Biochemist: The target is isochorismatase from Thiopseudomonas alkaliphila: MLMTAEQSLLLLIDMQDKLVAAVDQPQQLVANCQWLLKLSQLLKVPIAATEQYAKGIGPTVAALQPYLEQVTVVDKTVFSCLASADFSQHYPLAQYQQFVLCGIEAHACILQTALQLLAQNKQVFVVVDSISARQPQDTHYALQRMQQQGAVLVTKEMVGFEWLRDAKHPAFKTFSQEFLR

The starting antibody Fv is: VH: DVQLQESGPSLVKPSQTLSLTCSVTGDSVEDHKWSWIRKFPGNRLEYMGYVGYGDYASYNPSLKSRISITRDTSKNQYYLDLNSVTTEDTATYYCANEKFDYWGQGTLVTVSA VL: DIVLTQSPATLSVTPGNSVSLSCRASQSIFTVLHWYQQKSHESPRLLIKYSTRLQSGIPSRFSGSGSGTDFTLSINSVETEDFGMYFCQQLFMKPYTFGGGTKLEIK

Computed backbone of the complex, before any changes:
Amino acid sequence: MLMTAEQSLLLLIDMQDKLVAAVDQPQQLVANCQWLLKLSQLLKVPIAATEQYAKGIGPTVAALQPYLEQVTVVDKTVFSCLASADFSQHYPLAQYQQFVLCGIEAHACILQTALQLLAQNKQVFVVVDSISARQPQDTHYALQRMQQQGAVLVTKEMVGFEWLRDAKHPAFKTFSQEFLR
Amino acid sequence: DVQLQESGPSLVKPSQTLSLTCSVTGDSVEDHKWSWIRKFPGNRLEYMGYVGYGDYASYNPSLKSRISITRDTSKNQYYLDLNSVTTEDTATYYCANEKFDYWGQGTLVTVSA
Amino acid sequence: DIVLTQSPATLSVTPGNSVSLSCRASQSIFTVLHWYQQKSHESPRLLIKYSTRLQSGIPSRFSGSGSGTDFTLSINSVETEDFGMYFCQQLFMKPYTFGGGTKLEIK
């Protein structure tokens, strides 16, 4: 099953300063999430974003904020985004079929969100080079568990090529020149 | 139980900076995101922006770089600064929480020479 | 920016009758639309959240409906305290925007 721009929601989960500082390869994670946000803006794919207990943990990293200026970032204390009433009200499940997940932590908010989306018969794509956790082992087993339950593991470039579909797409030149480096 | 109250000058001269304070009681300023909204003559409402966690602020692009929203958690207040005002900035200014279920009473600010 | 168009601009009604106020969005905002009442010299008062959810303390004669681009606020059996301005607001995408308002006045 290929991702389509028309059916996809990019979901950026909990990319907050205090959390990101502690995860494996935090600079690469931020760069890859930024890449996905820029791609989503280029291709007009909707972006949803969450923050975990932002009053205590703080805001999303500054490097990502410019790409979220039009996005209502939903604050939550539950780990699964789907368990948040505010998230469900802003991003009703019925409006989207494909959920493209990036952010942290792989074994916590990512895992629980992915499994609950799968239980709602949604297509879940986990962008493996755009997720992380404090321990690489937690990422490893979280990905294994999500895949075993039907999540599709992808890389950020797979997202780009599948949303574009065709080198004749009006945005392909921009994609090739600005994203494929 | 949550109450917001605007304070500041009611008259500002063109080219000056409009500065307003919102005092919050019944809740802590550090616990939420807090917004400014204004209502022009003729009943047009405009969302101006907010300040939130970590002092992060987000602004309506229509105000470009002349707006600043800040907070002081020790005083339980947050602030609006609007630079280089013109007569078109004459409005009633409201503070509100981000969910817009608590509003201040509003303060009319007139910009005139 | 998402534009919200409210109609009619003015609605005259005899107390006891029912009315419906329209808000149309320039693009889909799903159900992320709030309704406010504002009387003269008062701040806006939140009536309806997320298109249909009545705010605590608001009389049950107020109700909301709609999703996507077309939204309606209904007032069943209008009372004299209901006269004033009504605004819709989208919170789906920043900057949050308001409609131009509908004035509800006595006929």

Where do they meet?

Structural biologist: The heavy chain lies against target Ala54, Lys55 and Gln65, and the light chain against Gln70, Thr72 and the stretch from Gln89 to Tyr96. Antibody residues carry H: or L:, target residues have no prefix, and numbering is sequential along each chain. All structures and outcomes here are computed and await experimental testing.

Biochemist: Each round builds on the best design so far, the template. Does tyrosine in place of L:Lys94 help or hurt?

Structural biologist: It hurts predicted binding badly. This CDR-L3 lysine rests against Gln70, and their backbones share a hydrogen bond. With tyrosine, the antibody cannot be placed reliably.

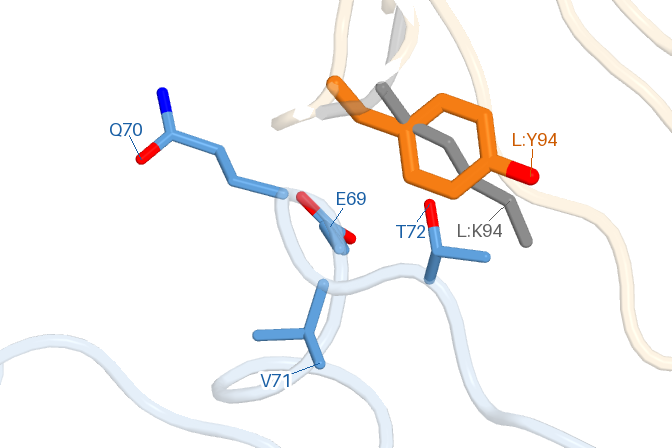
Tyrosine (orange) in place of L:Lys94 (gray), with target Glu69 to Thr72 in blue. In every panel, a dashed line is a polar contact in that particular model; the text goes by what most predictions agree on, which may be fewer bonds.

Biochemist: Is histidine in place of L:Lys94 an improvement or a regression?

Structural biologist: A large predicted regression, again without a dependable pose. Perhaps neither ring suits the close backbone pairing with Gln70.

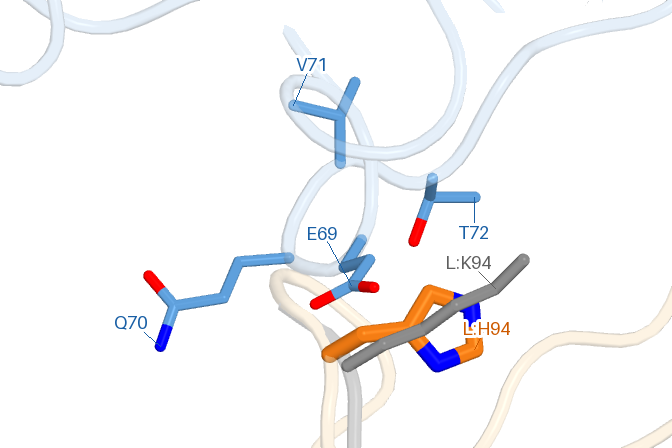
Histidine in place of L:Lys94, with target Glu69 to Thr72.

Biochemist: Does combining histidine in place of L:Val32, glutamine in place of L:Met93 and serine in place of L:Lys94 improve binding?

Structural biologist: No, the prediction is far worse. The valine originally touches His90, and the other two touch Gln70. The new arrangement is uncertain, and no single change can be blamed.

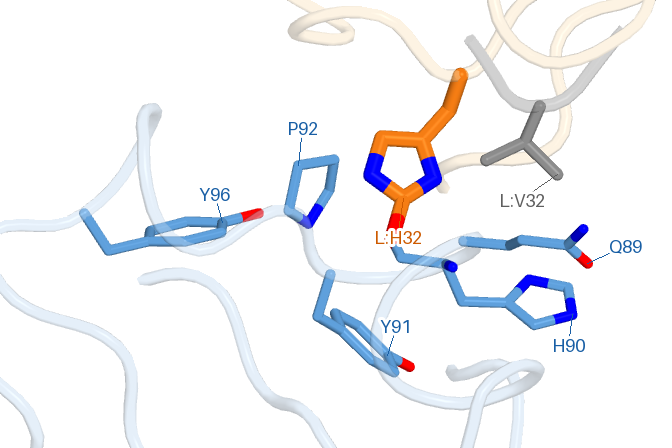
Histidine in place of L:Val32, with target Gln89 to Pro92.

Biochemist: Does tyrosine in place of H:Asp31 help or hurt?

Structural biologist: It hurts greatly in the prediction. The CDR-H1 aspartate forms a salt bridge with Lys55, whereas the bulky, neutral tyrosine yields no convincing complex.

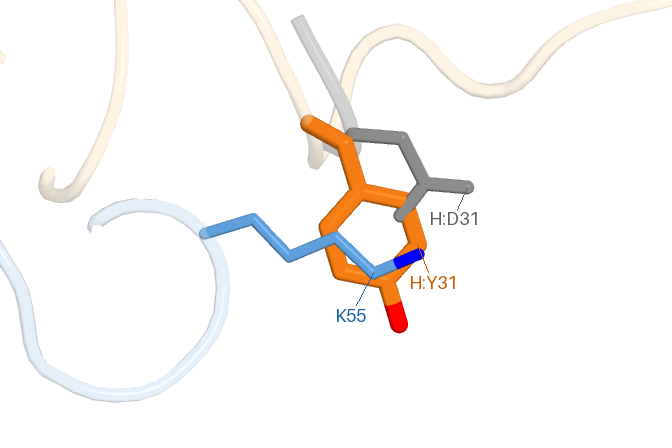
Tyrosine in place of H:Asp31, overlaid on the earlier pose with target Lys55.

Biochemist: Is glutamine in place of H:His32 a gain or a setback?

Structural biologist: A predicted gain, and it enters the template. Neither residue steadily touches the target from this CDR-H1 position, and L:Phe92 loses its contact with Tyr91, so the contacts don't explain it.

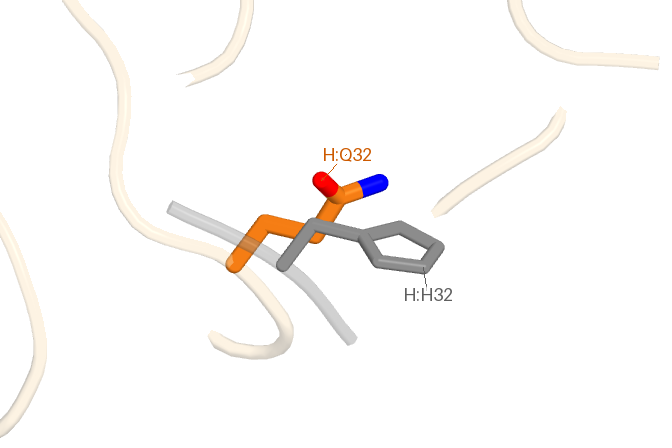
Glutamine in place of H:His32, with no target residue near enough to draw.

Biochemist: Does serine in place of L:Tyr50 improve binding?

Structural biologist: Yes, modelled binding improves, and the serine stays. The CDR-L2 ring lies against Gln89 and His90, while serine hydrogen-bonds to Gln89. L:Val32 now also reaches Gln89, and L:Phe92 gains packing against His90 and a backbone hydrogen bond to Thr72. The smaller residue may let neighbouring loops settle closer.

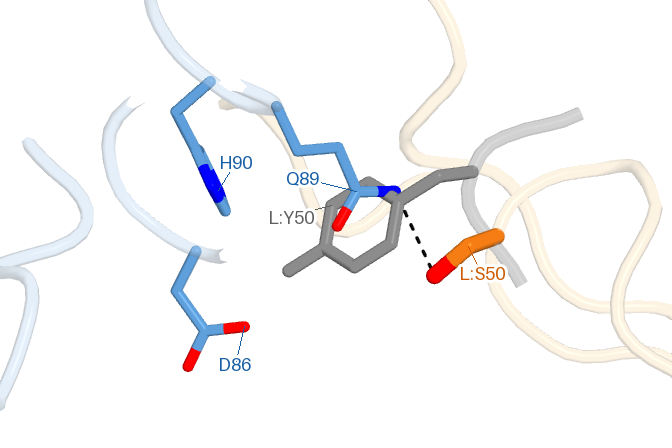
Serine in place of L:Tyr50, with target Asp86, Gln89 and His90.

Biochemist: Does asparagine in place of H:Asp31 help or hurt?

Structural biologist: Neither, by prediction. It loses the salt bridge but stays against Lys55. The charge therefore seems dispensable, and tyrosine's problem is more likely bulk.

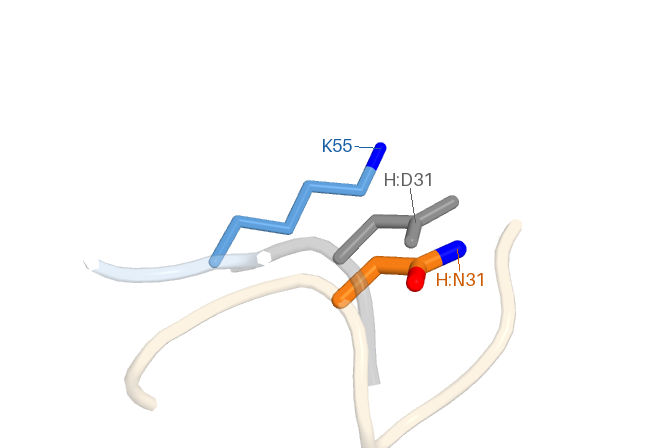
Asparagine in place of H:Asp31, with target Lys55.

Biochemist: Is arginine in place of L:Thr31 an improvement or a regression?

Structural biologist: A computed regression. This CDR-L1 threonine hydrogen-bonds to Gln89 through both backbone and side chain. Arginine makes no lasting contact, and L:Val32 also loses Gln89, suggesting that a long side chain fits poorly.

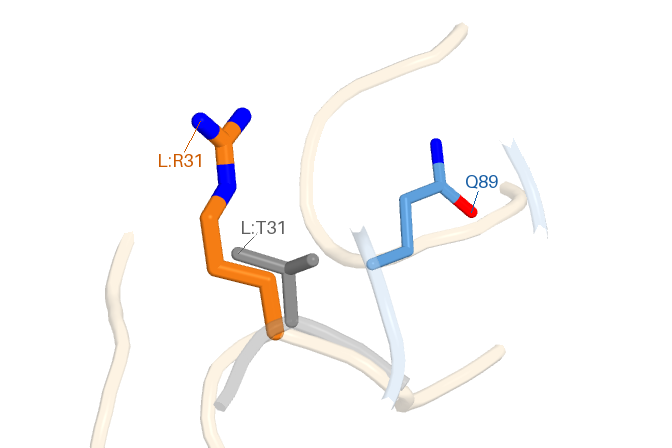
Arginine in place of L:Thr31, with target Gln89.

Biochemist: Is there a gain from phenylalanine in place of H:Lys33, serine in place of H:Tyr53 and leucine in place of L:Phe30 together?

Structural biologist: No, a large predicted loss. In the template, H:Lys33 grazes Glu51, H:Tyr53 covers Ala54 and Lys55, and L:Phe30 leans on Pro92 and Gln95. The variant has no trustworthy pose, and this round cannot separate the causes.

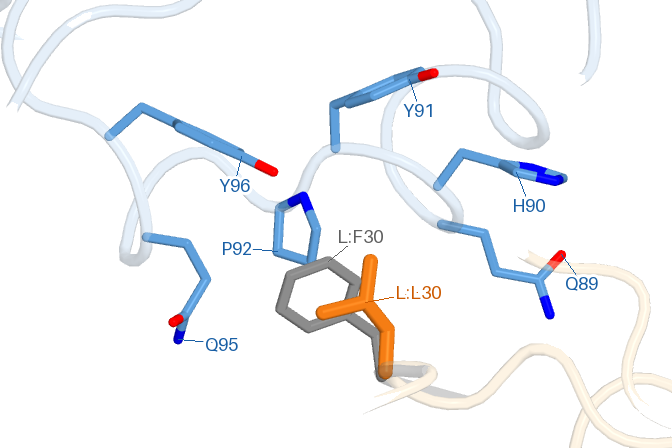
Leucine in place of L:Phe30, overlaid on the earlier pose with target Pro92 and Gln95.

Biochemist: Does asparagine in place of L:Phe30 help or hurt?

Structural biologist: Neither; predicted binding is level, so phenylalanine stays. Asparagine still touches Pro92 and hydrogen-bonds to Gln95 and the His90 backbone, though L:Val32 loses Gln89. Polar bonds seem to compensate for the lost packing.

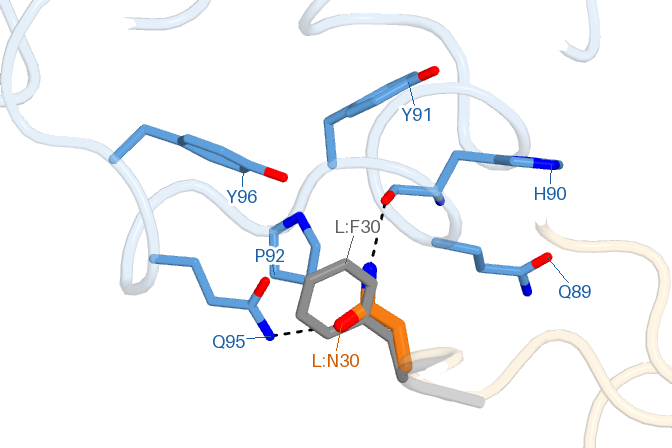
Asparagine in place of L:Phe30, with target His90, Pro92 and Gln95.

Biochemist: Take tyrosine in place of H:Asp31, tryptophan in place of H:Tyr53 and glutamine in place of L:Phe30. Improvement or regression?

Structural biologist: A steep predicted regression. The template's residues contact Ala54, Lys55, Pro92 and Gln95, but the variant's placement is unclear. Tyrosine at that CDR-H1 position is damaging alone, so we learn little about the other changes.

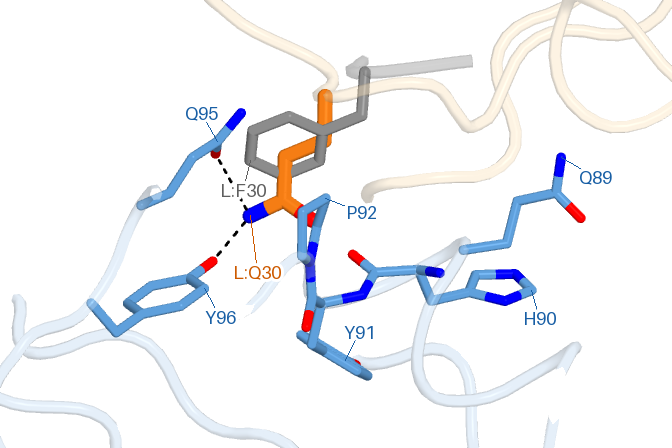
Glutamine in place of L:Phe30, with target Pro92, Gln95 and Tyr96.

Biochemist: Does binding improve with asparagine in place of H:Asp31, tyrosine in place of L:Ser50 and threonine in place of L:Leu91?

Structural biologist: No, it is computed to be on par, and the template stands. Asparagine gives up the Lys55 salt bridge, tyrosine trades the Gln89 hydrogen bond for packing against Gln89 and His90, and L:Val32 loses Gln89. Threonine keeps leucine's backbone hydrogen bonds to Thr72 and His90. Why undoing the serine costs nothing here is unclear.

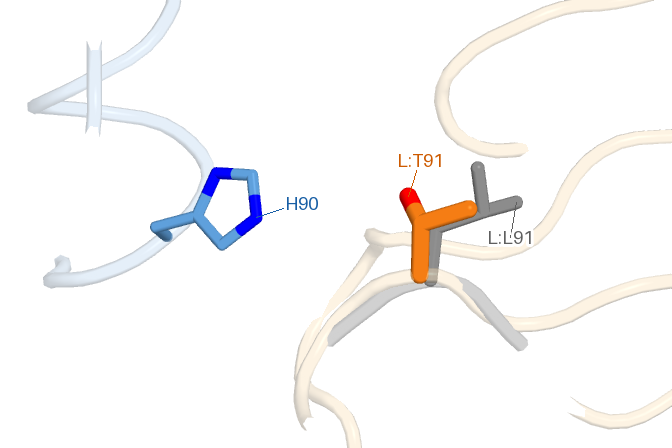
Threonine in place of L:Leu91, with target His90.

Biochemist: Does threonine in place of L:Lys94 help or hurt?

Structural biologist: It severely hurts predicted binding, leaving no credible pose. Ring bulk alone therefore cannot explain this position. Lysine's length or charge may support the pairing with Gln70, next to the acidic Glu69.

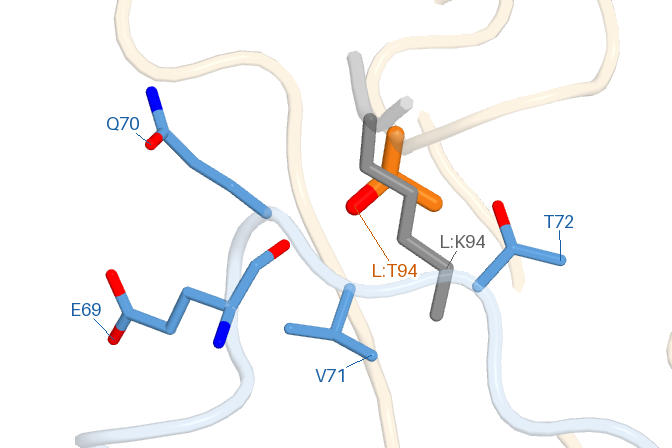
Threonine in place of L:Lys94, overlaid on the earlier pose with target Glu69 to Thr72.

Biochemist: Are arginine in place of H:Tyr56, threonine in place of L:Leu91 and phenylalanine in place of L:Tyr96 together an improvement or a regression?

Structural biologist: A predicted improvement, and all three join the template. The CDR-H2 tyrosine touches and hydrogen-bonds to Gln65. Arginine instead forms a salt bridge with Asp17, lies along Pro59 and Ala62, and hydrogen-bonds to the Thr60 backbone. L:Thr91 retains the backbone bonds, and L:Phe96 only brushes Thr72, like the tyrosine it replaces. Arginine's reach and charge suit its patch, but this round isolates no single change.

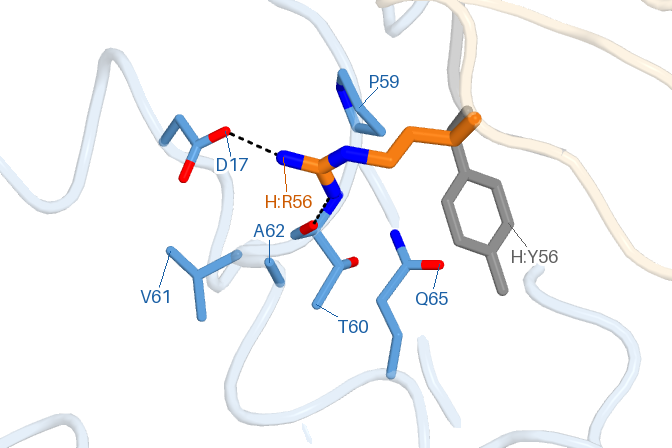
Arginine in place of H:Tyr56, with target Asp17, Pro59, Thr60, Ala62 and Gln65.

Biochemist: Does isoleucine in place of H:Tyr53 improve binding?

Structural biologist: No, modelled binding falls sharply. The CDR-H2 tyrosine spans Ala54 and Lys55, while isoleucine reaches only Ala54. The ring probably offers a broad surface for lysine's hydrocarbon stem.

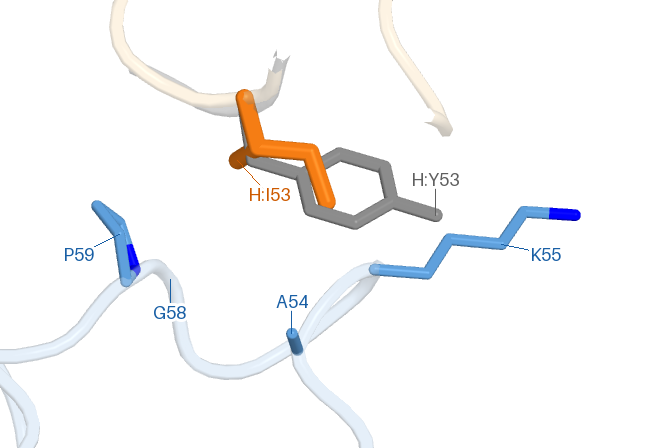
Isoleucine in place of H:Tyr53, with target Ala54 and Lys55.

Biochemist: Is valine in place of H:Tyr53 a step forward or back?

Structural biologist: A long step back, by prediction. Valine misses Lys55 and merely skims Ala54, Gly58 and Pro59. Hydrophobicity without the ring's reach appears insufficient.

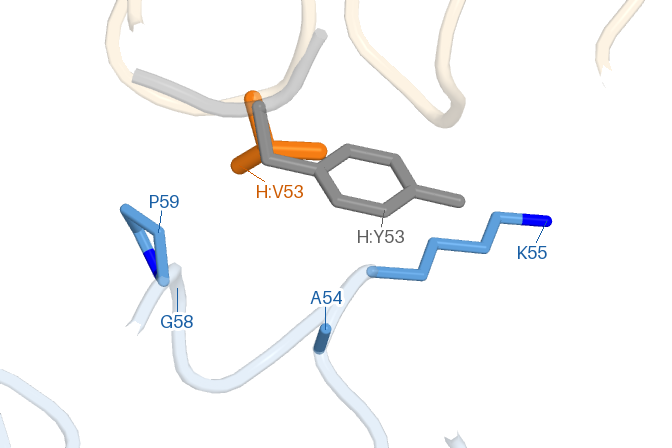
Valine in place of H:Tyr53, with target Ala54, Lys55, Gly58 and Pro59.

Biochemist: Does aspartate in place of L:Thr31 help or hurt?

Structural biologist: It hurts expected binding greatly. Threonine's backbone bonds to Gln89 in this template, and the variant has no settled pose. Since arginine also loses ground, this spot may tolerate neither charge.

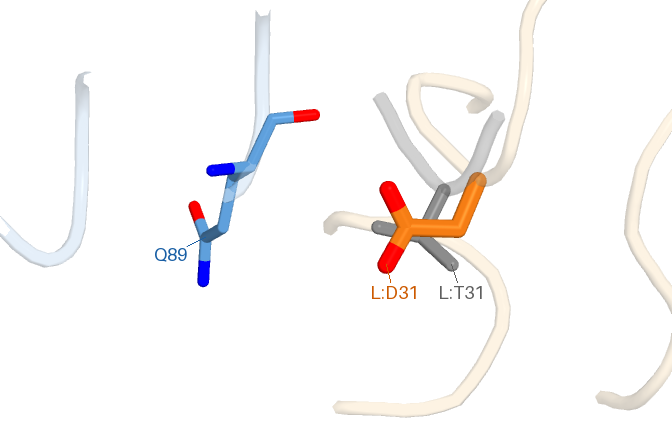
Aspartate in place of L:Thr31, with target Gln89.

Biochemist: Which design comes out best?

Structural biologist: The one carrying H:Gln32, H:Arg56, L:Ser50, L:Thr91 and L:Phe96: VH: DVQLQESGPSLVKPSQTLSLTCSVTGDSVEDQKWSWIRKFPGNRLEYMGYVGYGDRASYNPSLKSRISITRDTSKNQYYLDLNSVTTEDTATYYCANEKFDYWGQGTLVTVSA VL: DIVLTQSPATLSVTPGNSVSLSCRASQSIFTVLHWYQQKSHESPRLLIKSSTRLQSGIPSRFSGSGSGTDFTLSINSVETEDFGMYFCQQTFMKPFTFGGGTKLEIK

It is predicted to bind far better than the start, with a confidently modelled interface.

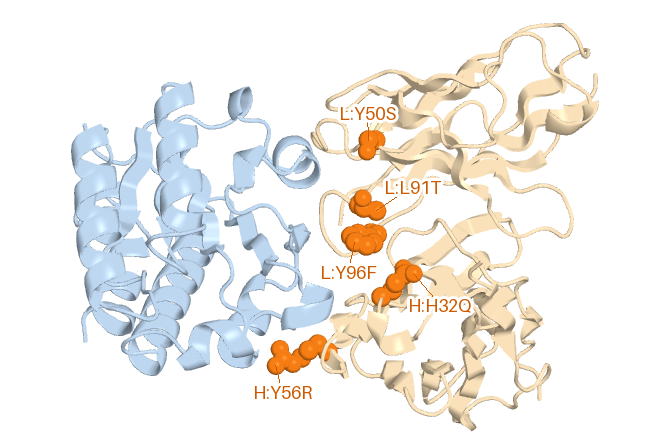
The final complex, with the target pale blue, the antibody pale orange and changed side chains as orange spheres.

Biochemist: What does this target want from a binder?

Structural biologist: On the heavy chain, the predictions favor the ring of H:Tyr53 over Ala54 and Lys55, with compact H:Asp31 or asparagine alongside. The favored design also pairs H:Arg56 with Asp17 and framework H:Lys64 with Glu69, while H:Gln32 helps without steady contact.

On the light chain, they favor CDR-L3 backbone hydrogen bonds to Gln70, Thr72 and His90, the long, positive L:Lys94 against Glu69 and Gln70, and small, neutral L:Thr31 and L:Ser50 around Gln89. Either L:Phe30 or asparagine serves beside Pro92. They argue against replacing L:Lys94, putting a charge at L:Thr31, adding bulk at H:Asp31, or exchanging H:Tyr53 for a shorter, branched side chain.